Biochemist: The target is large ribosomal subunit protein bL9 from Candidatus Omnitrophota.

Target sequence: MKIILVKDVEKLGSTGDELEVKDGYARNYLIPKKIAVQSTEGALRMLEKRRRGEERKAKKLKQEHEQLAEKIKATSCTISMEVGEEDRLFGSVTSEMIAESLCAEGVEIDKKKIILEEPIKALGVYNVEIRLHPEVKTQARIWVVKK

Starting nanobody, numbered sequentially along the chain: QVQLQESGGGLVQAGGSLRLSCAASGSIFSFNVAGWYRQAPGKEREFVAGIDGNDFGIYADSVKGRFTISRDNAKNTVYLQMNSLKPEDTAVYYCAVLNLENYGAFPFHSEYYDYWGQGTQVTVSS

Predicted complex (target, then binder):
């Protein structure tokens, strides 16, 4: 019986592979467990259409993140902080404060996407990494100024 | 290697205006921060204004509303328009550039600026 895998199976194949297997294995295990479907002309066309649709959706999503990344790169914002001696902050600037500042400029970003290795403790200008997607990274320009 | 040259300083009466220019020998203003600092006799160098690659300007409180920083990337030039000048604005004005080459924090502090100009004298008489 010819089948198409809908899941990766160790030592058998990967999702989308068309394989010939014994009828009993297909009918009593692979198909009932939804690991495979019978390879028919209709099934192949349906799976190819689904695969193309998923590829278009993934490509569109990545493009949307890339557009947002360009908007973020073009954005600069200000965070005003009280300072002590030598321009050191009485507190620190956190990723939450950066997310709030970006929101005020029209950019809504989850603070968890902001990569801040250590809190900002001094006045200055900073390039802060934002990871929107595993393949899409950008940076925002943050001015930390005296209140 | 980058060189900065300030111009536009001089003597002006209180209430007058001057426009300072800072020309760079290279295309460094696109993603860099440029700043104006000033130093009066017997005082420490102090921040006046800064601008980034997105034309976002920041000003010291003492100059807000009177000074405007701008840039022209085609000319590799940063400007400081100084209006309503006061005798306390008398100082040598320096242009400086900070090159933000990596991710992370560069404190907004004069010692971290990579390039400095020679300065231009501004004198405001009463």
């Amino acid at each position: 019986m010819k089948i198409i895998l809908v899941k990766d199976v160790e030592k058998l194949g990967s999702t989308g592979d068309e394989l010939e297997v014994k009828d009993g294995y297909a009918r009593n295990y692979l198909i009932p467990k939804k690991i495979a479907v019978q390879s028919t002309e209709g099934a192949l066309r349906m799976l190819e259409k689904r695969r193309r649709g998923e590829e278009r959706k993934a490509k569109k999503l990545k493009q949307e993140h890339e557009q947002l990344a360009e908007k973020i790169k073009a954005t600069s914002c200000t965070i005003s902080m009280e300072v002590g001696e030598e321009d050191r902050l009485f507190g620190s600037v956190t990723s939450e404060m950066i997310a709030e500042s970006l929101c005020a400029e029209g950019v809504e970003i989850d603070k968890k996407k902001i990569i801040l290795e250590e809190p900002i403790k001094a006045l200055g200008v900073y390039n802060v990494e934002i990871r929107l997607h595993p393949e899409v990274k950008t940076q925002a320009r943050i001015w930390v100024v005296k209140k | 290697q980058v060189q900065l040259q300030e111009s536009g300083g001089g003597l002006v009466q209180a209430g007058g205006s001057l426009r300072l220019s800072c020309a760079a020998s290279g295309s460094i203003f696109s993603f860099n921060v440029a700043g104006w600092y000033r130093q009066a006799p017997g005082k420490e160098r102090e921040f006046v204004a800064g601008i980034d690659g997105n034309d976002f300007g920041i000003y010291a409180d003492s100059v807000k509303g009177r000074f405007t920083i701008s840039r022209d990337n085609a000319k590799n030039t940063v400007y400081l328009q100084m209006n309503s000048l006061k005798p306390e604005d008398t100082a040598v004005y320096y242009c400086a550039v900070l090159n933000l080459e990596n991710y992370g924090a560069f404190p907004f502090h004069s010692e971290y600026y990579d390039y400095w100009g020679q300065g231009t004298q501004v004198t405001v008489s009463s």

Structural biologist: All structures here, and all gains or losses in binding, are computed rather than measured.

Biochemist: Does Y103E, in the binder's CDR3, hurt binding?

Structural biologist: Yes, it is predicted to, so the starting design stays the baseline. Binder Tyr103 rests against target Glu129 and Gln139, whereas the mutant cannot be placed reliably. A negative charge beside Glu129 is plausibly repelled.

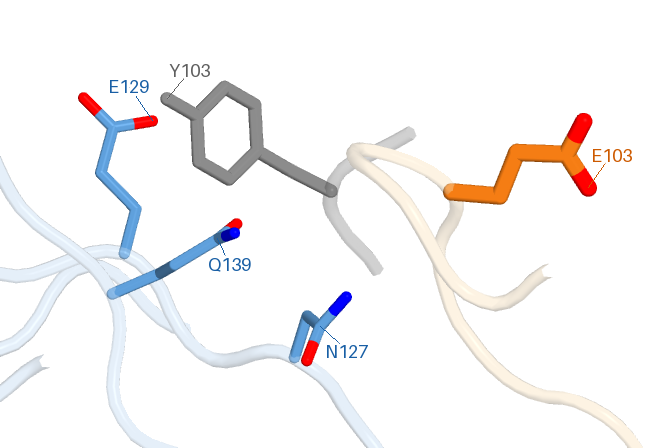
Y103E near target Asn127, Glu129 and Gln139, with the old side chain gray, the new one orange and target residues blue. These views use one predicted model apiece and draw its polar contacts as dashes; a bond that most other predictions lack is treated as absent in the text.

Biochemist: Do A105G and P107R, both in CDR3, leave the target bound more firmly?

Structural biologist: Yes, more firmly in the prediction, and both carry forward. Binder Ala105 lies against target Tyr126, while glycine only grazes Val125 and Tyr126. Binder Pro107 skims target Leu123, Gly124 and Tyr126, while arginine settles against Ala122. A freer backbone or arginine's longer reach may help, but neither mutation is tested alone.

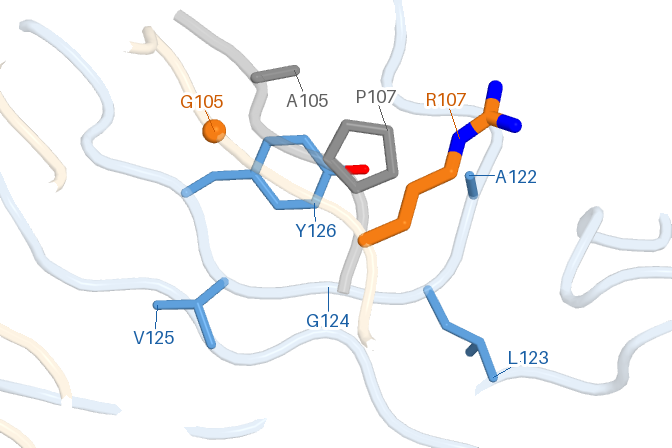
A105G and P107R beside target Ala122 through Tyr126.

Biochemist: Does a candidate with L100S and F108W in CDR3 retain, exceed or fall short of the baseline's binding?

Structural biologist: It falls far short in predicted binding and is dropped. Binder Leu100 contacts target Val125, Asn127 and Arg141, and binder Phe108 covers target Leu123, Gly124, Trp143 and Val145. No dependable complex emerges for the mutant. Serine may give up too much nonpolar surface, tryptophan may be too bulky, or both.

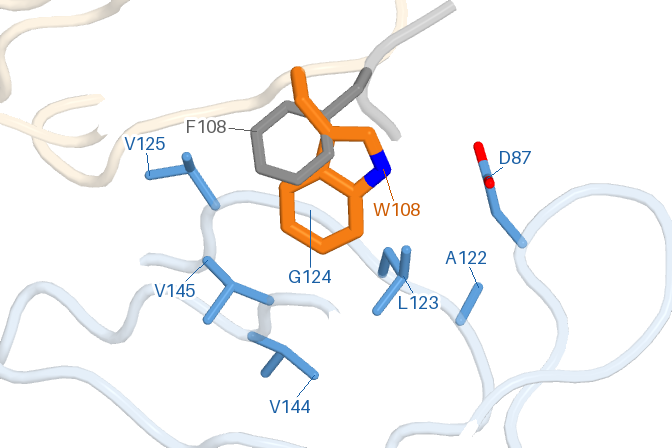
F108W with target Leu123, Gly124 and Val145.

Biochemist: Evaluate F56H in CDR2: better binder, worse binder or equivalent?

Structural biologist: A far worse binder as modelled, so the baseline stands. Binder Phe56 lies across target Ser76, Cys77 and Trp143, and with histidine the binding mode becomes uncertain. In this background, the smaller, more polar ring may not replace that packing.

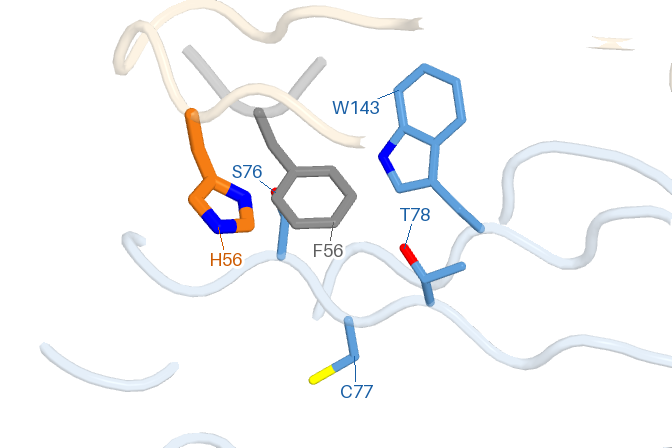
F56H with target Ser76, Cys77, Thr78 and Trp143.

Biochemist: Does I58F, also in CDR2, hurt binding?

Structural biologist: Yes, predicted binding suffers badly, and isoleucine stays. Binder Ile58 meets target Trp143 and Val145, but the phenylalanine version finds no convincing fit. Both side chains are hydrophobic, so size or shape is the likelier problem.

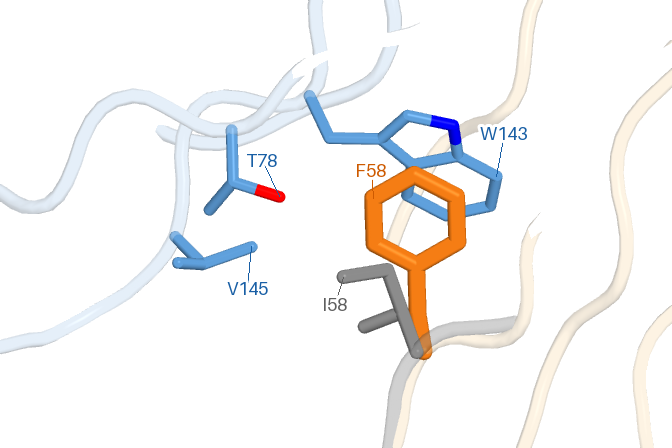
I58F near target Thr78, Trp143 and Val145.

Biochemist: I'm curious whether V33Y, in CDR1, holds the target more firmly.

Structural biologist: No, it is expected to hold much less firmly, and it is discarded. Binder Val33 nestles against target Val125 and Trp143. The mutant's placement is unresolved, but tyrosine probably needs more room than this spot offers.

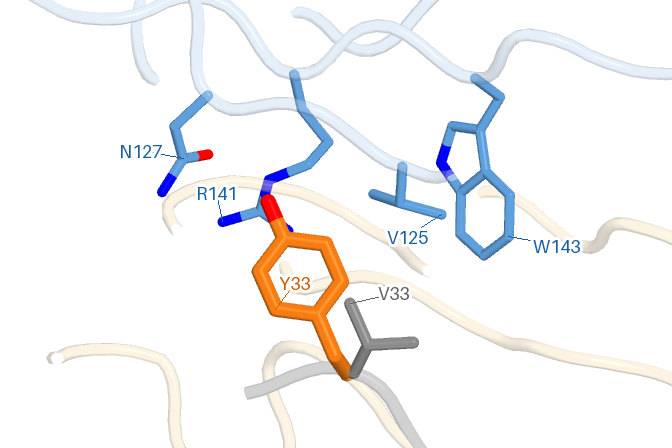
V33Y among target Val125, Asn127, Arg141 and Trp143.

Biochemist: Determine whether I58V retains, exceeds or falls short of the baseline's binding.

Structural biologist: It exceeds it in the prediction and becomes the baseline. Binder Val58 keeps isoleucine's contacts with target Trp143 and Val145. Elsewhere, binder Phe56 gains target Thr78, while binder Phe108 loses target Val145. Trimming one carbon may let CDR2 settle more comfortably while staying hydrophobic.

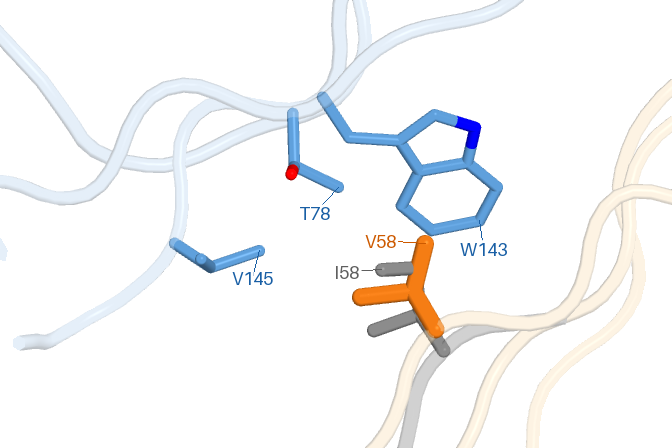
I58V near target Thr78, Trp143 and Val145.

Biochemist: Evaluate V58Y at the same position: better, worse or equivalent?

Structural biologist: Far worse in computed binding, so valine remains. Binder Val58 sits against target Trp143 and Val145, while the tyrosine candidate has no trustworthy arrangement. Together with I58F, this suggests that an aromatic ring crowds the site.

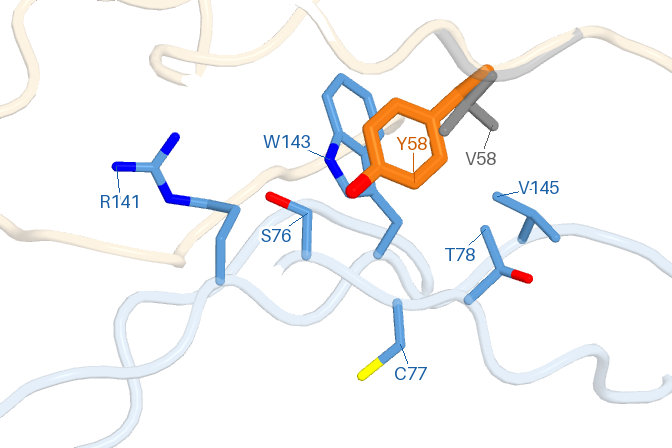
V58Y with target Thr78, Trp143 and Val145.

Biochemist: Do N102G and Y103A together, in CDR3, hurt binding?

Structural biologist: No, they are predicted to help, and both are kept. Binder Asn102 has no consistent partner, but Gly102 hydrogen-bonds through its backbone to target Asn127. Binder Tyr103 by now only brushes Asn127, and alanine lightly touches target Asn127, Glu129 and Gln139. Binder His109 also gains target Glu86 and Asp87, while binder Leu100 loses target Arg141. Smaller residues may let the loop bring its backbone closer, though the credit belongs to the pair.

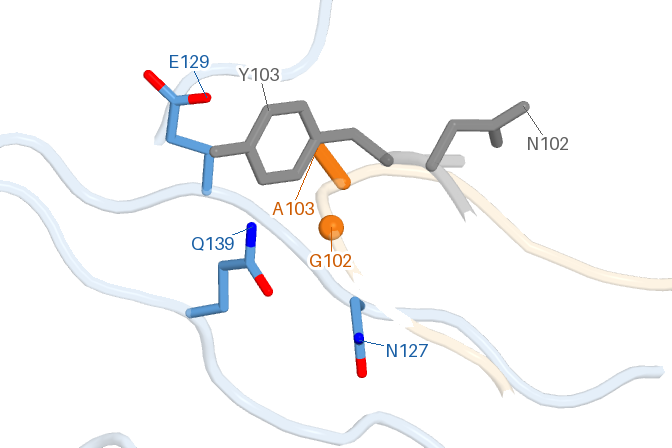
N102G and Y103A beside target Asn127, Glu129 and Gln139.

Biochemist: On this new baseline, does V58Y leave the target bound more firmly?

Structural biologist: No, far less firmly by prediction, and it is set aside again. Binder Val58 here contacts target Trp143, and tyrosine leaves the docking uncertain. The altered CDR3 apparently makes no extra room at this CDR2 position.

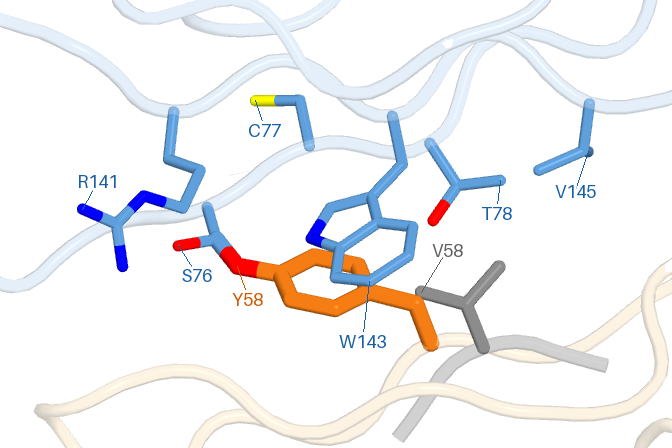
V58Y near target Ser76, Thr78, Trp143 and Val145.

Biochemist: Does F56H in CDR2, paired with R107G in CDR3, retain, exceed or fall short of the baseline's binding?

Structural biologist: Its modelled binding falls far short, and neither mutation is kept. Binder Phe56 covers target Ser76, Cys77 and Trp143. Binder Arg107 leans on target Ala122, though close to the like charge of target Arg88. The mutant yields no reliable structure. Glycine would remove both that repulsion and that packing, but F56H has already done badly alone, so glycine's share is unclear.

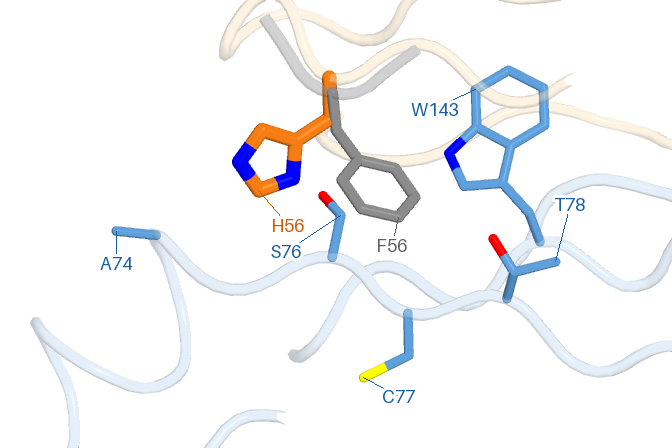
F56H among target Ala74, Ser76, Cys77, Thr78 and Trp143.

Biochemist: Evaluate G53D in CDR2 with L100M in CDR3: better, worse or equivalent?

Structural biologist: A better predicted binder, and the new baseline. Binder Gly53 hardly reaches target Arg141, whereas aspartate forms a salt bridge with it. Binder Met100 keeps leucine's packing against target Val125, Tyr126 and Asn127, but loses a backbone hydrogen bond to Asn127. The new charge pair is an appealing explanation, although its effect cannot be separated from methionine's.

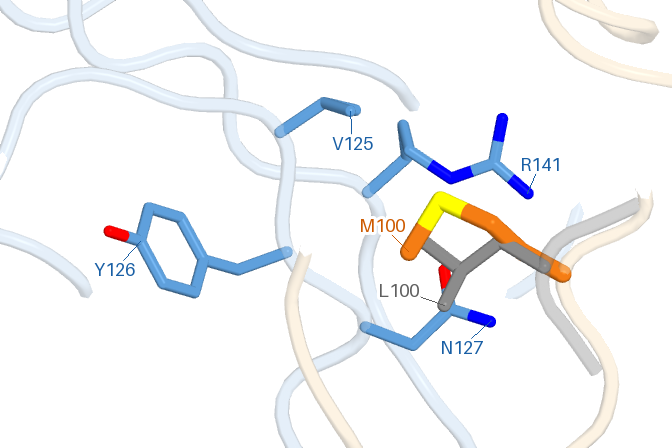
L100M with target Val125, Tyr126, Asn127 and Arg141.

Biochemist: Does F31D, in CDR1, hurt binding?

Structural biologist: Yes, computed binding weakens, so phenylalanine stays. Binder Phe31 makes no lasting target contact, and aspartate only grazes target Lys73 and Arg141, without a salt bridge. Binder Met100 gains target Arg141, while binder His109 loses target Glu86. These small shifts do not clearly explain the loss.

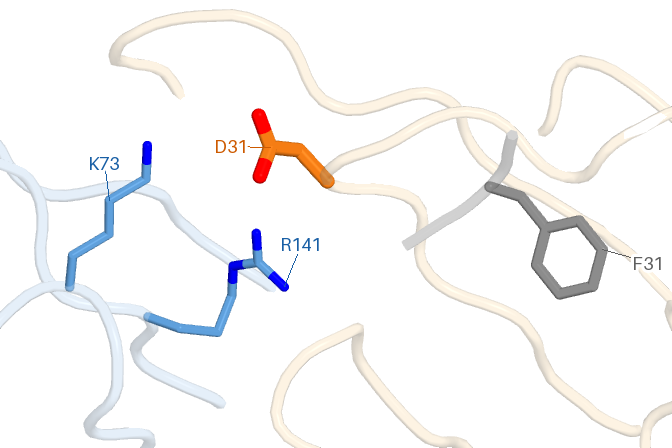
F31D near target Lys73 and Arg141.

Biochemist: Is the target held more firmly when F31D comes with F106Y in CDR3?

Structural biologist: No, less firmly than by the baseline, as modelled, and both are dropped. Neither residue at binder position 31 steadily engages the target. Binder Tyr106 keeps phenylalanine's backbone-to-backbone hydrogen bond with target Val125, which needs no particular side chain. Binder Met100 and His109 shift as they do with F31D alone, so tyrosine shows no sign of rescuing that mutation.

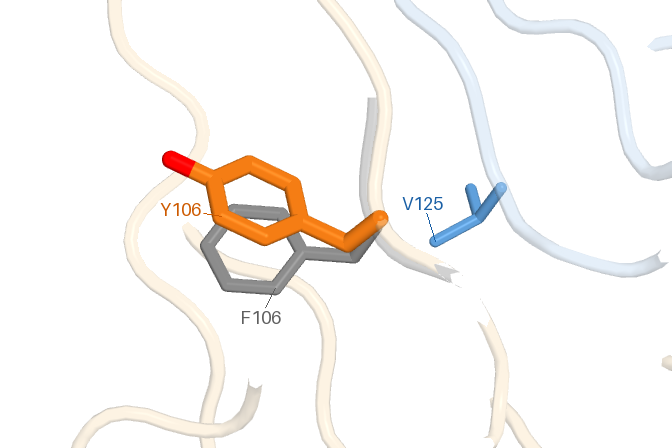
F106Y beside target Val125.

Biochemist: Determine whether V58Y in CDR2 with R107H in CDR3 retains, exceeds or falls short of the baseline's binding.

Structural biologist: It is predicted to fall far short, leaving the baseline unchanged. Binder Val58 contacts target Trp143, and binder Arg107 contacts target Ala122 near Arg88. The mutant's contacts cannot be assigned with confidence. Histidine might ease the charge repulsion, but V58Y's earlier results could account for the whole loss.

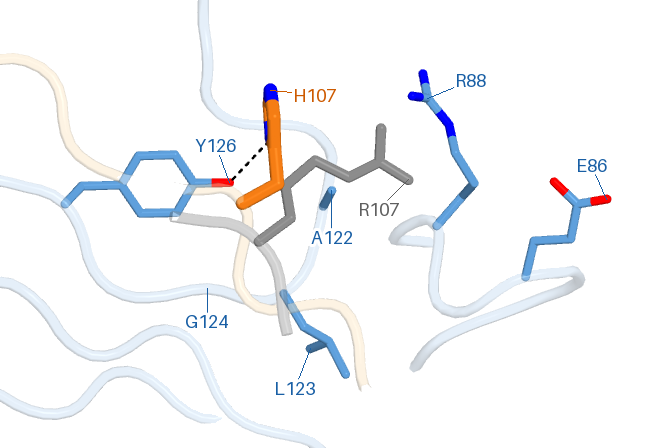
R107H near target Glu86, Arg88 and Ala122.

Biochemist: Evaluate F56H with Y113W in CDR3: better, worse or equivalent?

Structural biologist: About equivalent in predicted binding, so the baseline is retained. Binder His56 preserves phenylalanine's packing against target Ser76, Cys77 and Trp143, and adds hydrogen bonds to Thr78 and the Ser76 backbone. Neither residue at binder position 113 has a steady target partner. Binder Val58 gains target Thr78 and Val145, while the binder's framework Phe47 loses target Trp143 and its His109 loses target Glu86.

Histidine can therefore fit here in some settings. That tolerance could come from Y113W or from the mutations adopted since the earlier attempts, and the contacts do not settle which.

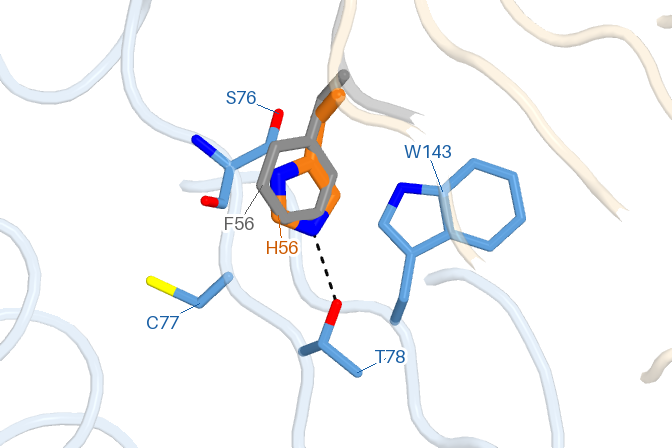
F56H beside target Ser76, Cys77, Thr78 and Trp143.

Biochemist: Do G50Y in CDR2 and G105A in CDR3 hurt binding?

Structural biologist: Yes, severely in the prediction, and neither is adopted. Binder Gly50 just reaches target Trp143, and binder Gly105 skims target Val125 and Tyr126. The mutant has no well-defined bound position. Alanine at 105 is accommodated in the starting design, so crowding by tyrosine seems likelier, though this pair cannot prove it.

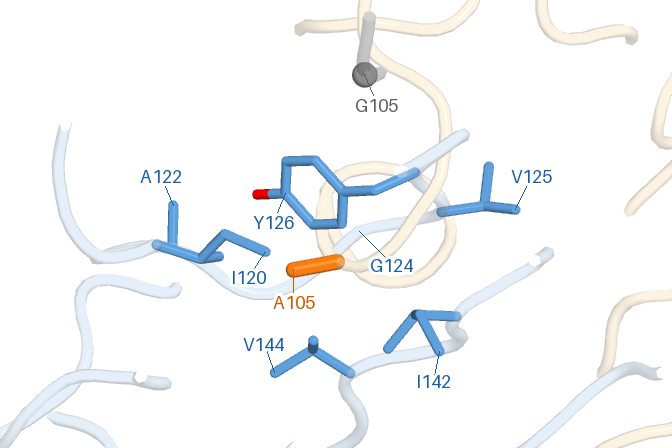
G105A near target Gly124, Val125 and Tyr126.

Biochemist: Which design comes out best overall?

Structural biologist: The one carrying G53D, I58V, L100M, N102G, Y103A, A105G and P107R. It is predicted to bind far better than the start, with a confidently modelled interface.

Final sequence: QVQLQESGGGLVQAGGSLRLSCAASGSIFSFNVAGWYRQAPGKEREFVAGIDDNDFGVYADSVKGRFTISRDNAKNTVYLQMNSLKPEDTAVYYCAVLNMEGAGGFRFHSEYYDYWGQGTQVTVSS

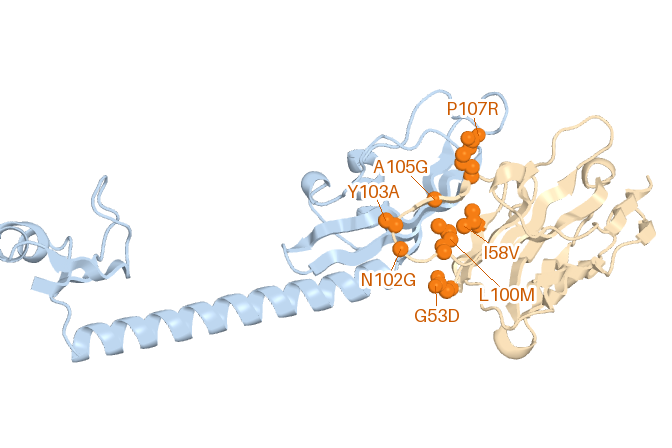
The whole final complex, with the target pale blue, the binder pale orange and side chains that differ from the start as orange spheres.

Biochemist: What does this target want from a binder?

Structural biologist: The predictions favor closely fitted hydrophobic side chains around target Trp143: compact valines at binder positions 33 and 58, and rings at Phe47, Phe56 and Phe108. Beside that patch they favor polar partners in CDR2. Binder Asp52 and Asp53 form salt bridges with target Arg141, Asp52 also hydrogen-bonds to target Ser76 and Trp143, and binder Asn54 bonds to target Ser76 and the backbone of Lys73 and Ala74.

Along target Leu123 to Asn127, they favor a CDR3 that offers its backbone for hydrogen bonds, through binder Gly102, Gly104, Phe106 and Phe108. Small residues suit positions 102 to 105, with longer side chains packing on either side at Met100 and Arg107.

They disfavor aromatic bulk at binder positions 33 and 58, and probably 50, as well as glutamate at 103, aspartate at 31 and the combination of Ser100 with Trp108. At position 56, phenylalanine is the safer predicted choice, since histidine's outcome depends on the rest of the binder.